Engineer: An arginine on a helix sits at the heart of this site on a GNAT family acetyltransferase from Campylobacter. The binder is a nanobody, numbered sequentially rather than by an antibody scheme.

The target sequence is: MKFIFKHFSSLSVSEFYEIIRLRIKIFVVEQKCAYEECDEKDKDAYFLMVLSDDAQLVGTLRILKRGVSFPQISIGRVAVDARYRGQRIARQMLEAAINFYC

The starting nanobody is: EVQLVESGGGLVQAGGSLRLSCAASGSIGSNDILGWYRQAPGKQRVVVASIIGDGSTDYSNSVKGRFTISRDNAKNTVYLQMNSLKPEDTAVYYCWLFDFYRSLYWGQGTQVTVSS

Analyst: That arginine is R91, and the binder's CDR1 and CDR2 gather around it, while CDR3 and the framework cover the target's hydrophobic I75, V78, L94 and I98. Every structure and binding outcome here is computed rather than measured.

Engineer: In which direction do R102->S and L104->V, together in the binder's CDR3, push binding?

Analyst: Upward, by prediction, and this variant becomes the working design. R102 lies against target F27 and V78 and hydrogen-bonds to the V78 backbone, whereas serine only grazes them. Valine keeps leucine's contact with target I75, and binder R45 gains hydrogen bonds to the target backbone at I98 and F100. Smaller side chains may let the framework settle closer, but this variant cannot apportion the credit.

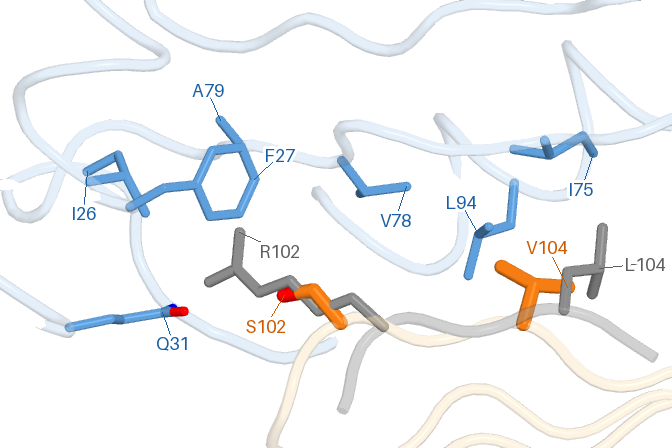
R102->S and L104->V are shown with old side chains in gray, new ones in orange, and target residues including F27, I75 and V78 in blue. Dashes in these pictures mark polar contacts in a single prediction; the text goes by what most predictions agree on, which may be fewer bonds.

Engineer: True or false: F98->Y in CDR3 would cost the binder some of its binding.

Analyst: False; it gains predicted binding, and the substitution is carried forward. Tyrosine keeps the ring against target V78 and L94 and also reaches A90. In the binder's framework, Q39 and R45 gain hydrogen bonds to target Q72, and W106 meets target F70. The added hydroxyl has no evident hydrogen-bond partner, so the benefit may come from how the whole binder sits.

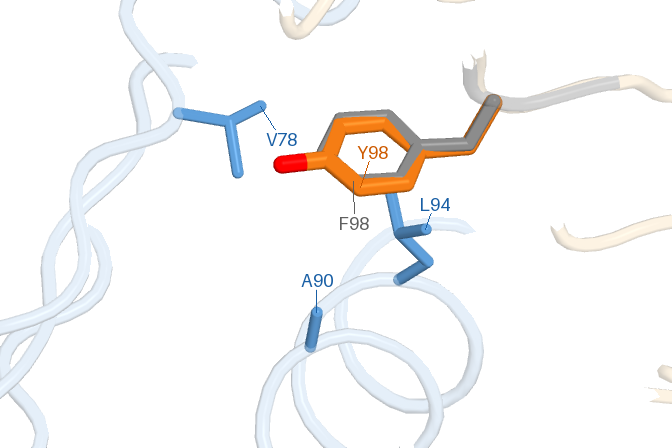
F98->Y is shown beside target V78, A90 and L94.

Engineer: Does I52->V in CDR2 hurt binding?

Analyst: Yes, it hurts predicted binding badly. Isoleucine rests against target Q87, R88 and R91. Valine, a carbon shorter, loses R88, and binder S56 loses its hydrogen bond to that arginine too. The position seems to need enough reach to cover the nonpolar stems of these long side chains.

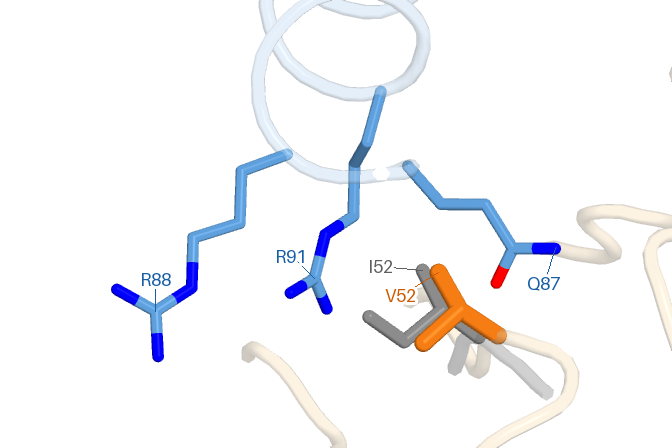
I52->V is shown with target Q87, R88 and R91.

Engineer: Which way does S50->N in CDR2 push binding?

Analyst: Steeply downward in the prediction. Serine fits against target R91 and hydrogen-bonds to E95. With asparagine the binder has no reliable placement, so its new contacts are unknown. The larger amide may not fit the space.

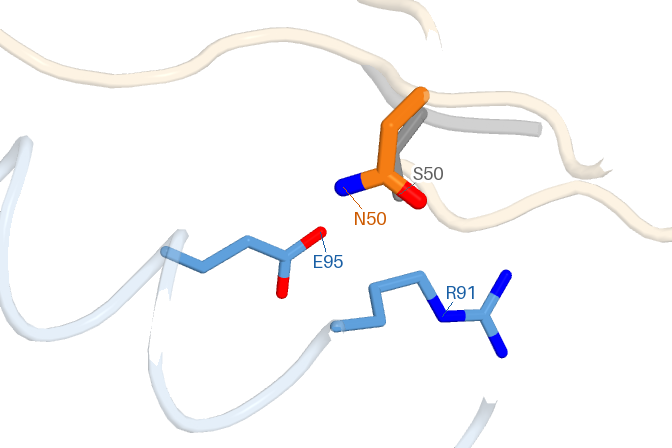
The S50->N variant is laid onto the earlier design's pose, near target R91 and E95.

Engineer: True or false: V104->A in CDR3 would cost some binding.

Analyst: True, much of the predicted binding is lost. Alanine makes a backbone-to-backbone hydrogen bond with target I75 but gives up valine's packing there. Binder Q39 and R45 also let go of target Q72, and binder V47 loses packing against target N99. A methyl group appears too small to support this edge of the interface.

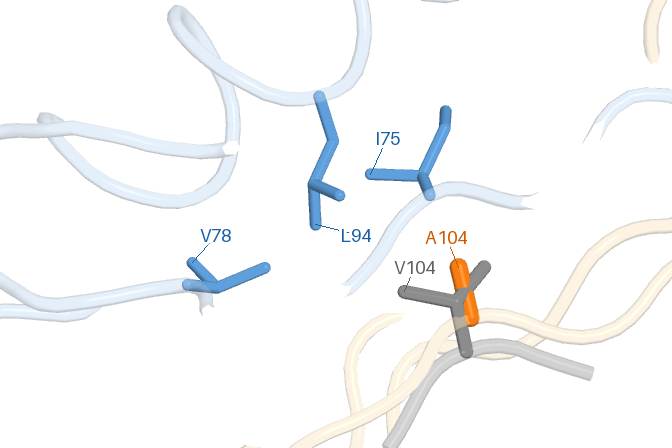
V104->A is shown with target I75, V78 and L94.

Engineer: Does S50->H in CDR2 hurt binding?

Analyst: Yes, severely, according to the prediction. Serine's fit against target R91 and E95 gives way to an arrangement too uncertain to interpret. Histidine can hydrogen-bond, as asparagine can, so polarity alone does not seem sufficient here. Crowding is a plausible cause for both.

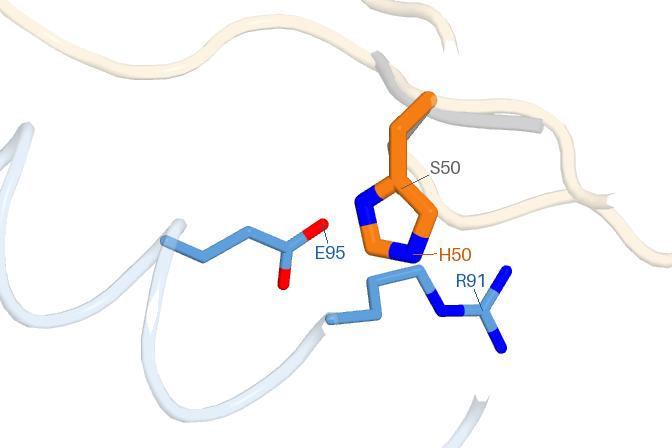
The S50->H variant is overlaid on the earlier design's pose, beside target R91 and E95.

Engineer: In which direction does T57->S in CDR2 push binding?

Analyst: Nowhere; predicted binding stays about level, and the working design keeps threonine. Either residue only brushes target R91, so threonine's extra methyl probably does little at the interface.

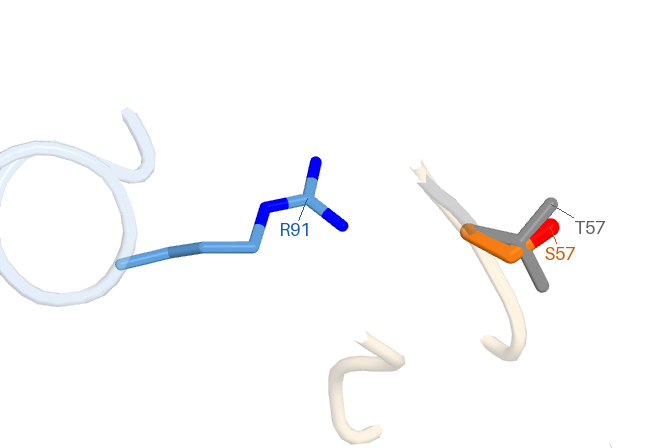
T57->S is shown near target R91.

Engineer: True or false: V104->L, restoring the original CDR3 residue, would cost some binding.

Analyst: True, and the predicted loss is large. Leucine touches target I75 as valine does and adds L94, so a wider reach is no guarantee of a better fit. The contacts alone don't explain the drop, though compact, beta-branched valine may sit better beside the target's strand. In this background, valine matters in its own right.

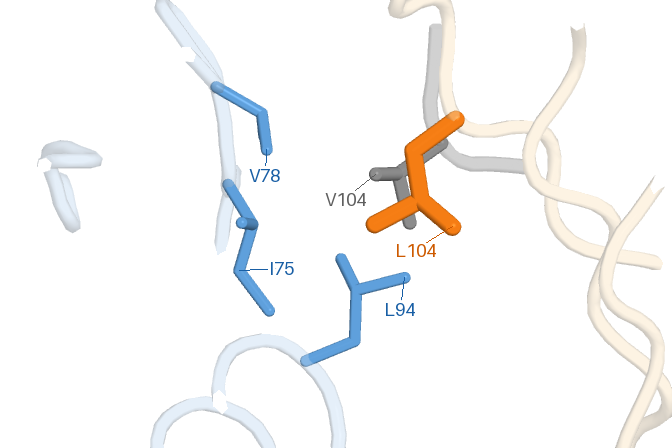
V104->L is shown with target I75, V78 and L94.

Engineer: Does Y98->L in CDR3 hurt binding?

Analyst: Yes, modelled binding falls sharply. Leucine still meets target V78 and L94 but misses A90. Although binder S102 picks up target V78, the framework loses its hydrogen bonds to target Q72, and binder R45 leaves target I73. A broad aromatic ring may seat the binder in a way leucine cannot.

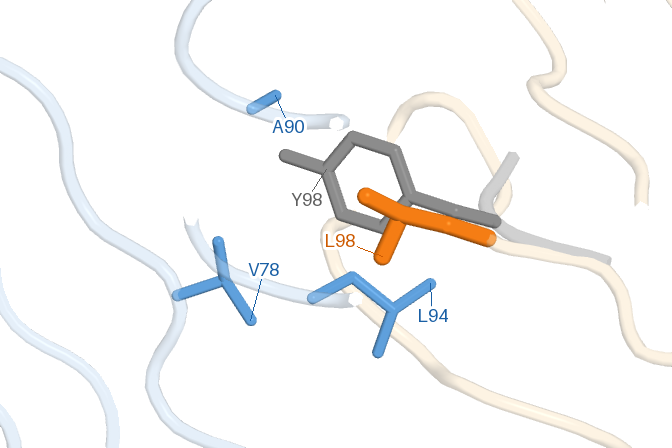
Y98->L is shown beside target V78, A90 and L94.

Engineer: Which way does D58->S in CDR2 move binding?

Analyst: Upward in the prediction, and it joins the working design. Aspartate puts a negative charge close to the target's negative E95. Serine is neutral and nestles against target R91, while binder V104 gains a backbone hydrogen bond with target I75. Relief of charge repulsion is the likeliest explanation.

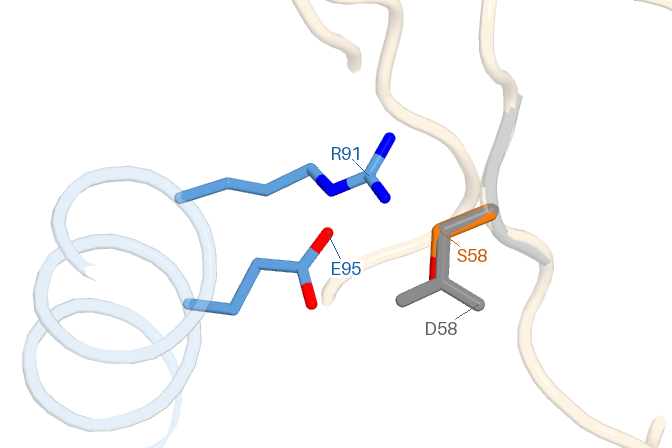
D58->S is shown with target R91 and E95.

Engineer: True or false: I52->K in CDR2 would cost some binding.

Analyst: True, a heavy loss is predicted. Isoleucine covers target Q87, R88 and R91, while the lysine variant cannot be placed with confidence. A positive charge beside those arginines is probably repelled.

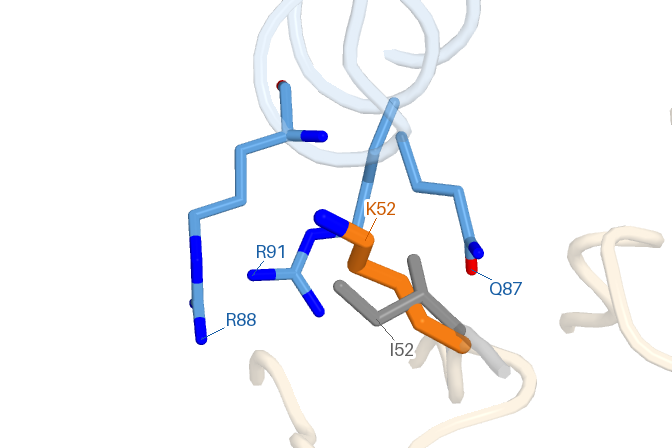
The I52->K variant is laid onto the earlier design's pose, among target Q87, R88 and R91.

Engineer: Does I33->S in CDR1 hurt binding?

Analyst: Yes, expected binding is far weaker. Isoleucine lies across target Q87, A90 and R91, whereas serine merely skims Q87. Binder Y98 picks up contact with target A90, but the hydrogen bonds to target Q72 and between binder V104 and target I75 disappear. Hydrophobic bulk against the helix seems to steady distant contacts too.

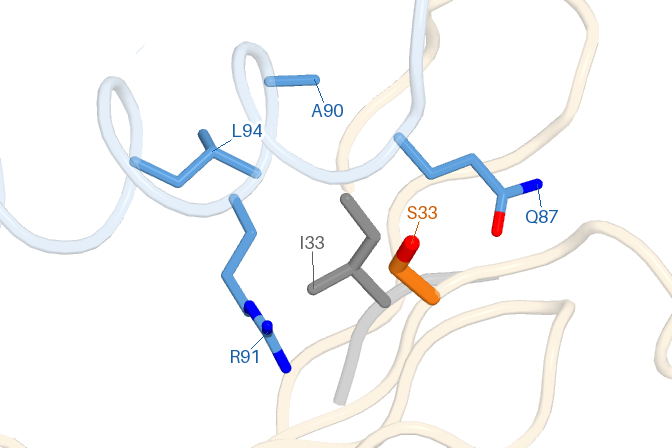
I33->S is shown with target Q87, A90, R91 and L94.

Engineer: In which direction do S30->N in CDR1 and Y98->N in CDR3 together push binding?

Analyst: Far downward, by prediction, with no dependable arrangement of the complex. S30 has only a glancing contact with target Q87, while Y98 covers target V78 and L94. Replacing a ring with a small polar group on that hydrophobic patch is the stronger suspect, but neither substitution is isolated.

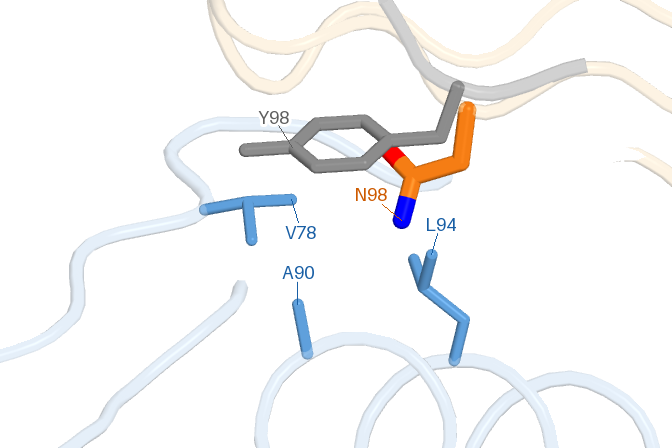
Y98->N is shown near target V78, A90 and L94, with the variant laid onto the earlier design's pose.

Engineer: True or false: D54->I in CDR2 with V104->A in CDR3 would cost some binding.

Analyst: True, predicted binding drops a long way. D54 forms a salt bridge with target R88, and isoleucine finds no lasting contact. Alanine here still touches target I75 but loses the backbone hydrogen bond. The bonds to target Q72 go too, as does the one from binder G53 to target Q87. Since V104->A alone is damaging in an earlier background, the salt bridge's own worth remains uncertain.

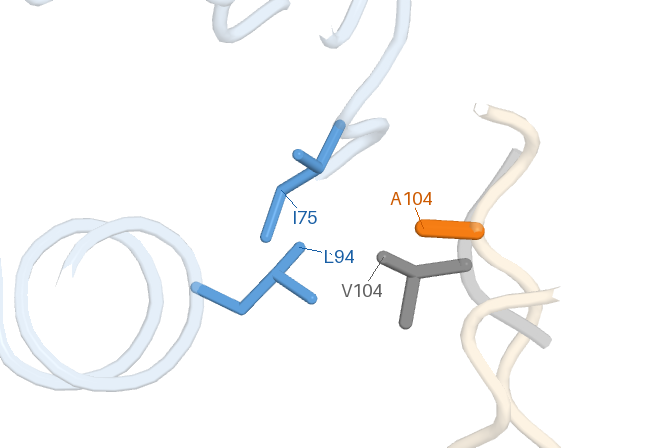
V104->A is shown beside target I75 and L94.

Engineer: Does S50->A in CDR2 hurt binding?

Analyst: Yes, greatly, in the prediction. Without the hydroxyl, the hydrogen bond to target E95 is gone, and the binder adopts a different pose with alanine against target L94 instead of R91. Crowding cannot account for this one. Taken with asparagine and histidine, it suggests the position needs both small size and a hydrogen-bonding group.

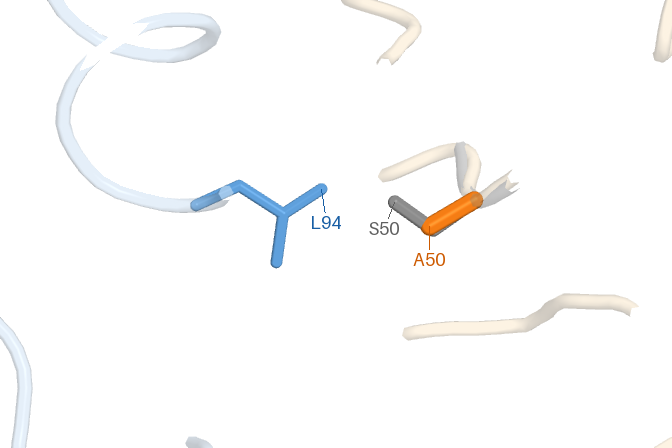
S50->A is shown near target L94, with the old binder laid onto the new pose.

Engineer: Which way does V104->Y in CDR3 push binding?

Analyst: Sharply downward, as modelled. Tyrosine touches target I75 and I98 but loses valine's backbone bond to I75. Binder W106 gains contact with target R66 and S74, while the hydrogen bonds to target Q72 and one from binder S56 to target R91 are lost. The ring may be too bulky to preserve the fit along the strand.

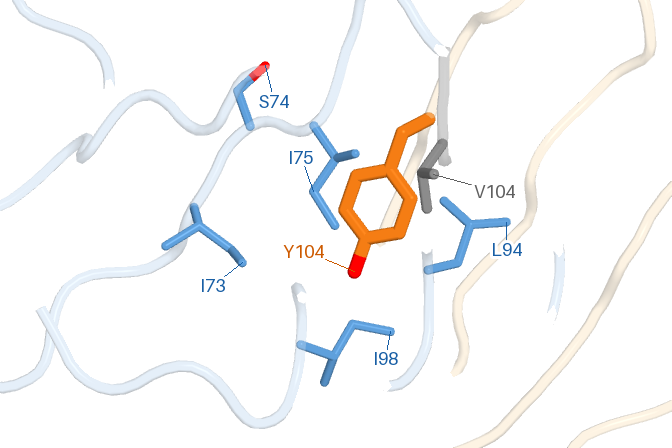
V104->Y is shown with target I73, S74, I75, L94 and I98.

Engineer: True or false: N31->A in CDR1 with F100->W in CDR3 would cost some binding.

Analyst: False; predicted binding is retained at about the same level, and neither substitution is kept. Alanine gives up a hydrogen bond to target Q87. Tryptophan keeps phenylalanine's contact with target R85, adds Q87 and A90, and makes a backbone hydrogen bond to target Q31. Elsewhere, binder S102 and Q108 gain contacts while I33 and S56 lose some. The gains and losses may cancel.

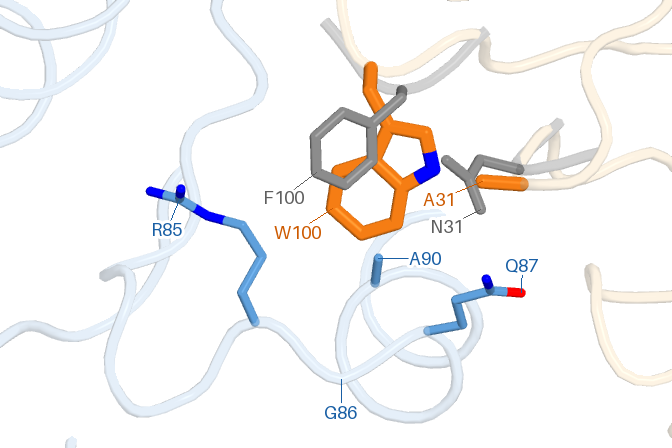
F100->W and N31->A are shown with target R85, G86, Q87 and A90.

Engineer: Does I52->L in CDR2 hurt binding?

Analyst: No, predicted binding is essentially unchanged, and isoleucine stays. Leucine covers the same target residues, Q87, R88 and R91. Binder S102 gains a hydrogen bond to the target's R77 backbone, and binder S56 loses one to target R91. Set against valine and lysine, this suggests that reach and nonpolar character matter more than where the side chain branches.

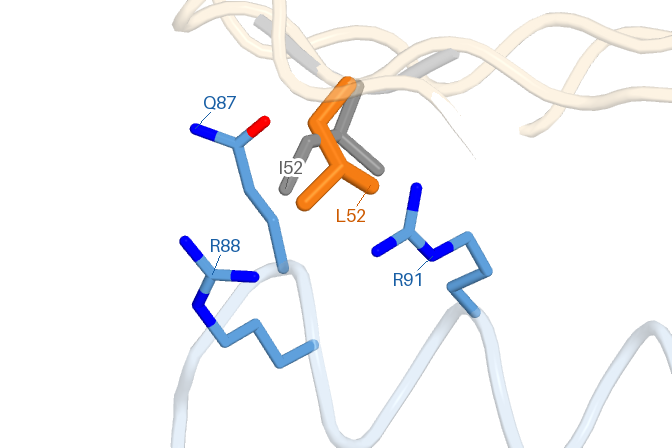
I52->L is shown with target Q87, R88 and R91.

Engineer: Which design comes out best overall?

Analyst: The one carrying D58->S, F98->Y, R102->S and L104->V. Its predicted binding is far better than the starting nanobody's, and its interface is modelled with confidence.

Its sequence is: EVQLVESGGGLVQAGGSLRLSCAASGSIGSNDILGWYRQAPGKQRVVVASIIGDGSTSYSNSVKGRFTISRDNAKNTVYLQMNSLKPEDTAVYYCWLYDFYSSVYWGQGTQVTVSS

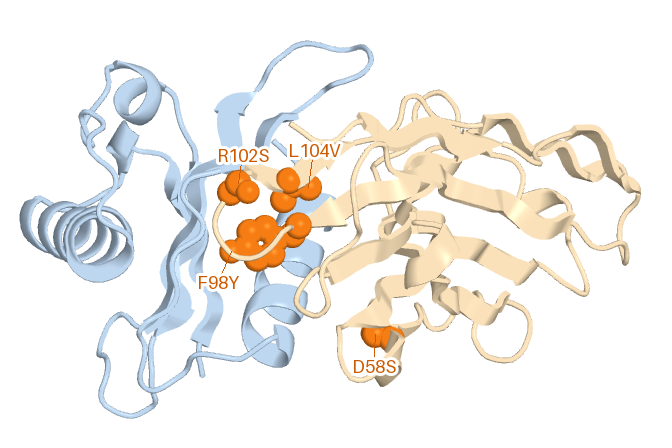
The whole final complex is shown with the target in pale blue, the binder in pale orange, and the side chains that differ from the start as orange spheres.

Engineer: What does this target want from a binder?

Analyst: Along the target helix bearing Q87, R88 and R91, the predictions favor hydrophobic cover from the binder: isoleucine at 33, and isoleucine or leucine at 52. Near target E95, they favor a small hydrogen-bonding serine at binder position 50 and a neutral serine at 58. Binder D54 pairs with target R88, though its separate contribution is unknown.

On the target's hydrophobic patch, they favor an aromatic ring at binder position 98, with tyrosine ahead of phenylalanine, and valine at 104 against the strand at target I75. Serine at binder position 102 is compatible with that fit. The framework takes part as well, with Y37, R45 and W106 around target I98, and with Q39 and R45 making hydrogen bonds to target Q72 that often vanish in poorer variants.

The predictions argue against placing a negative charge beside target E95 or a positive one beside target R88 and R91. They also disfavor shrinking the binder's side chains at 33, 52 or 98, and going either larger or smaller at 50 and 104.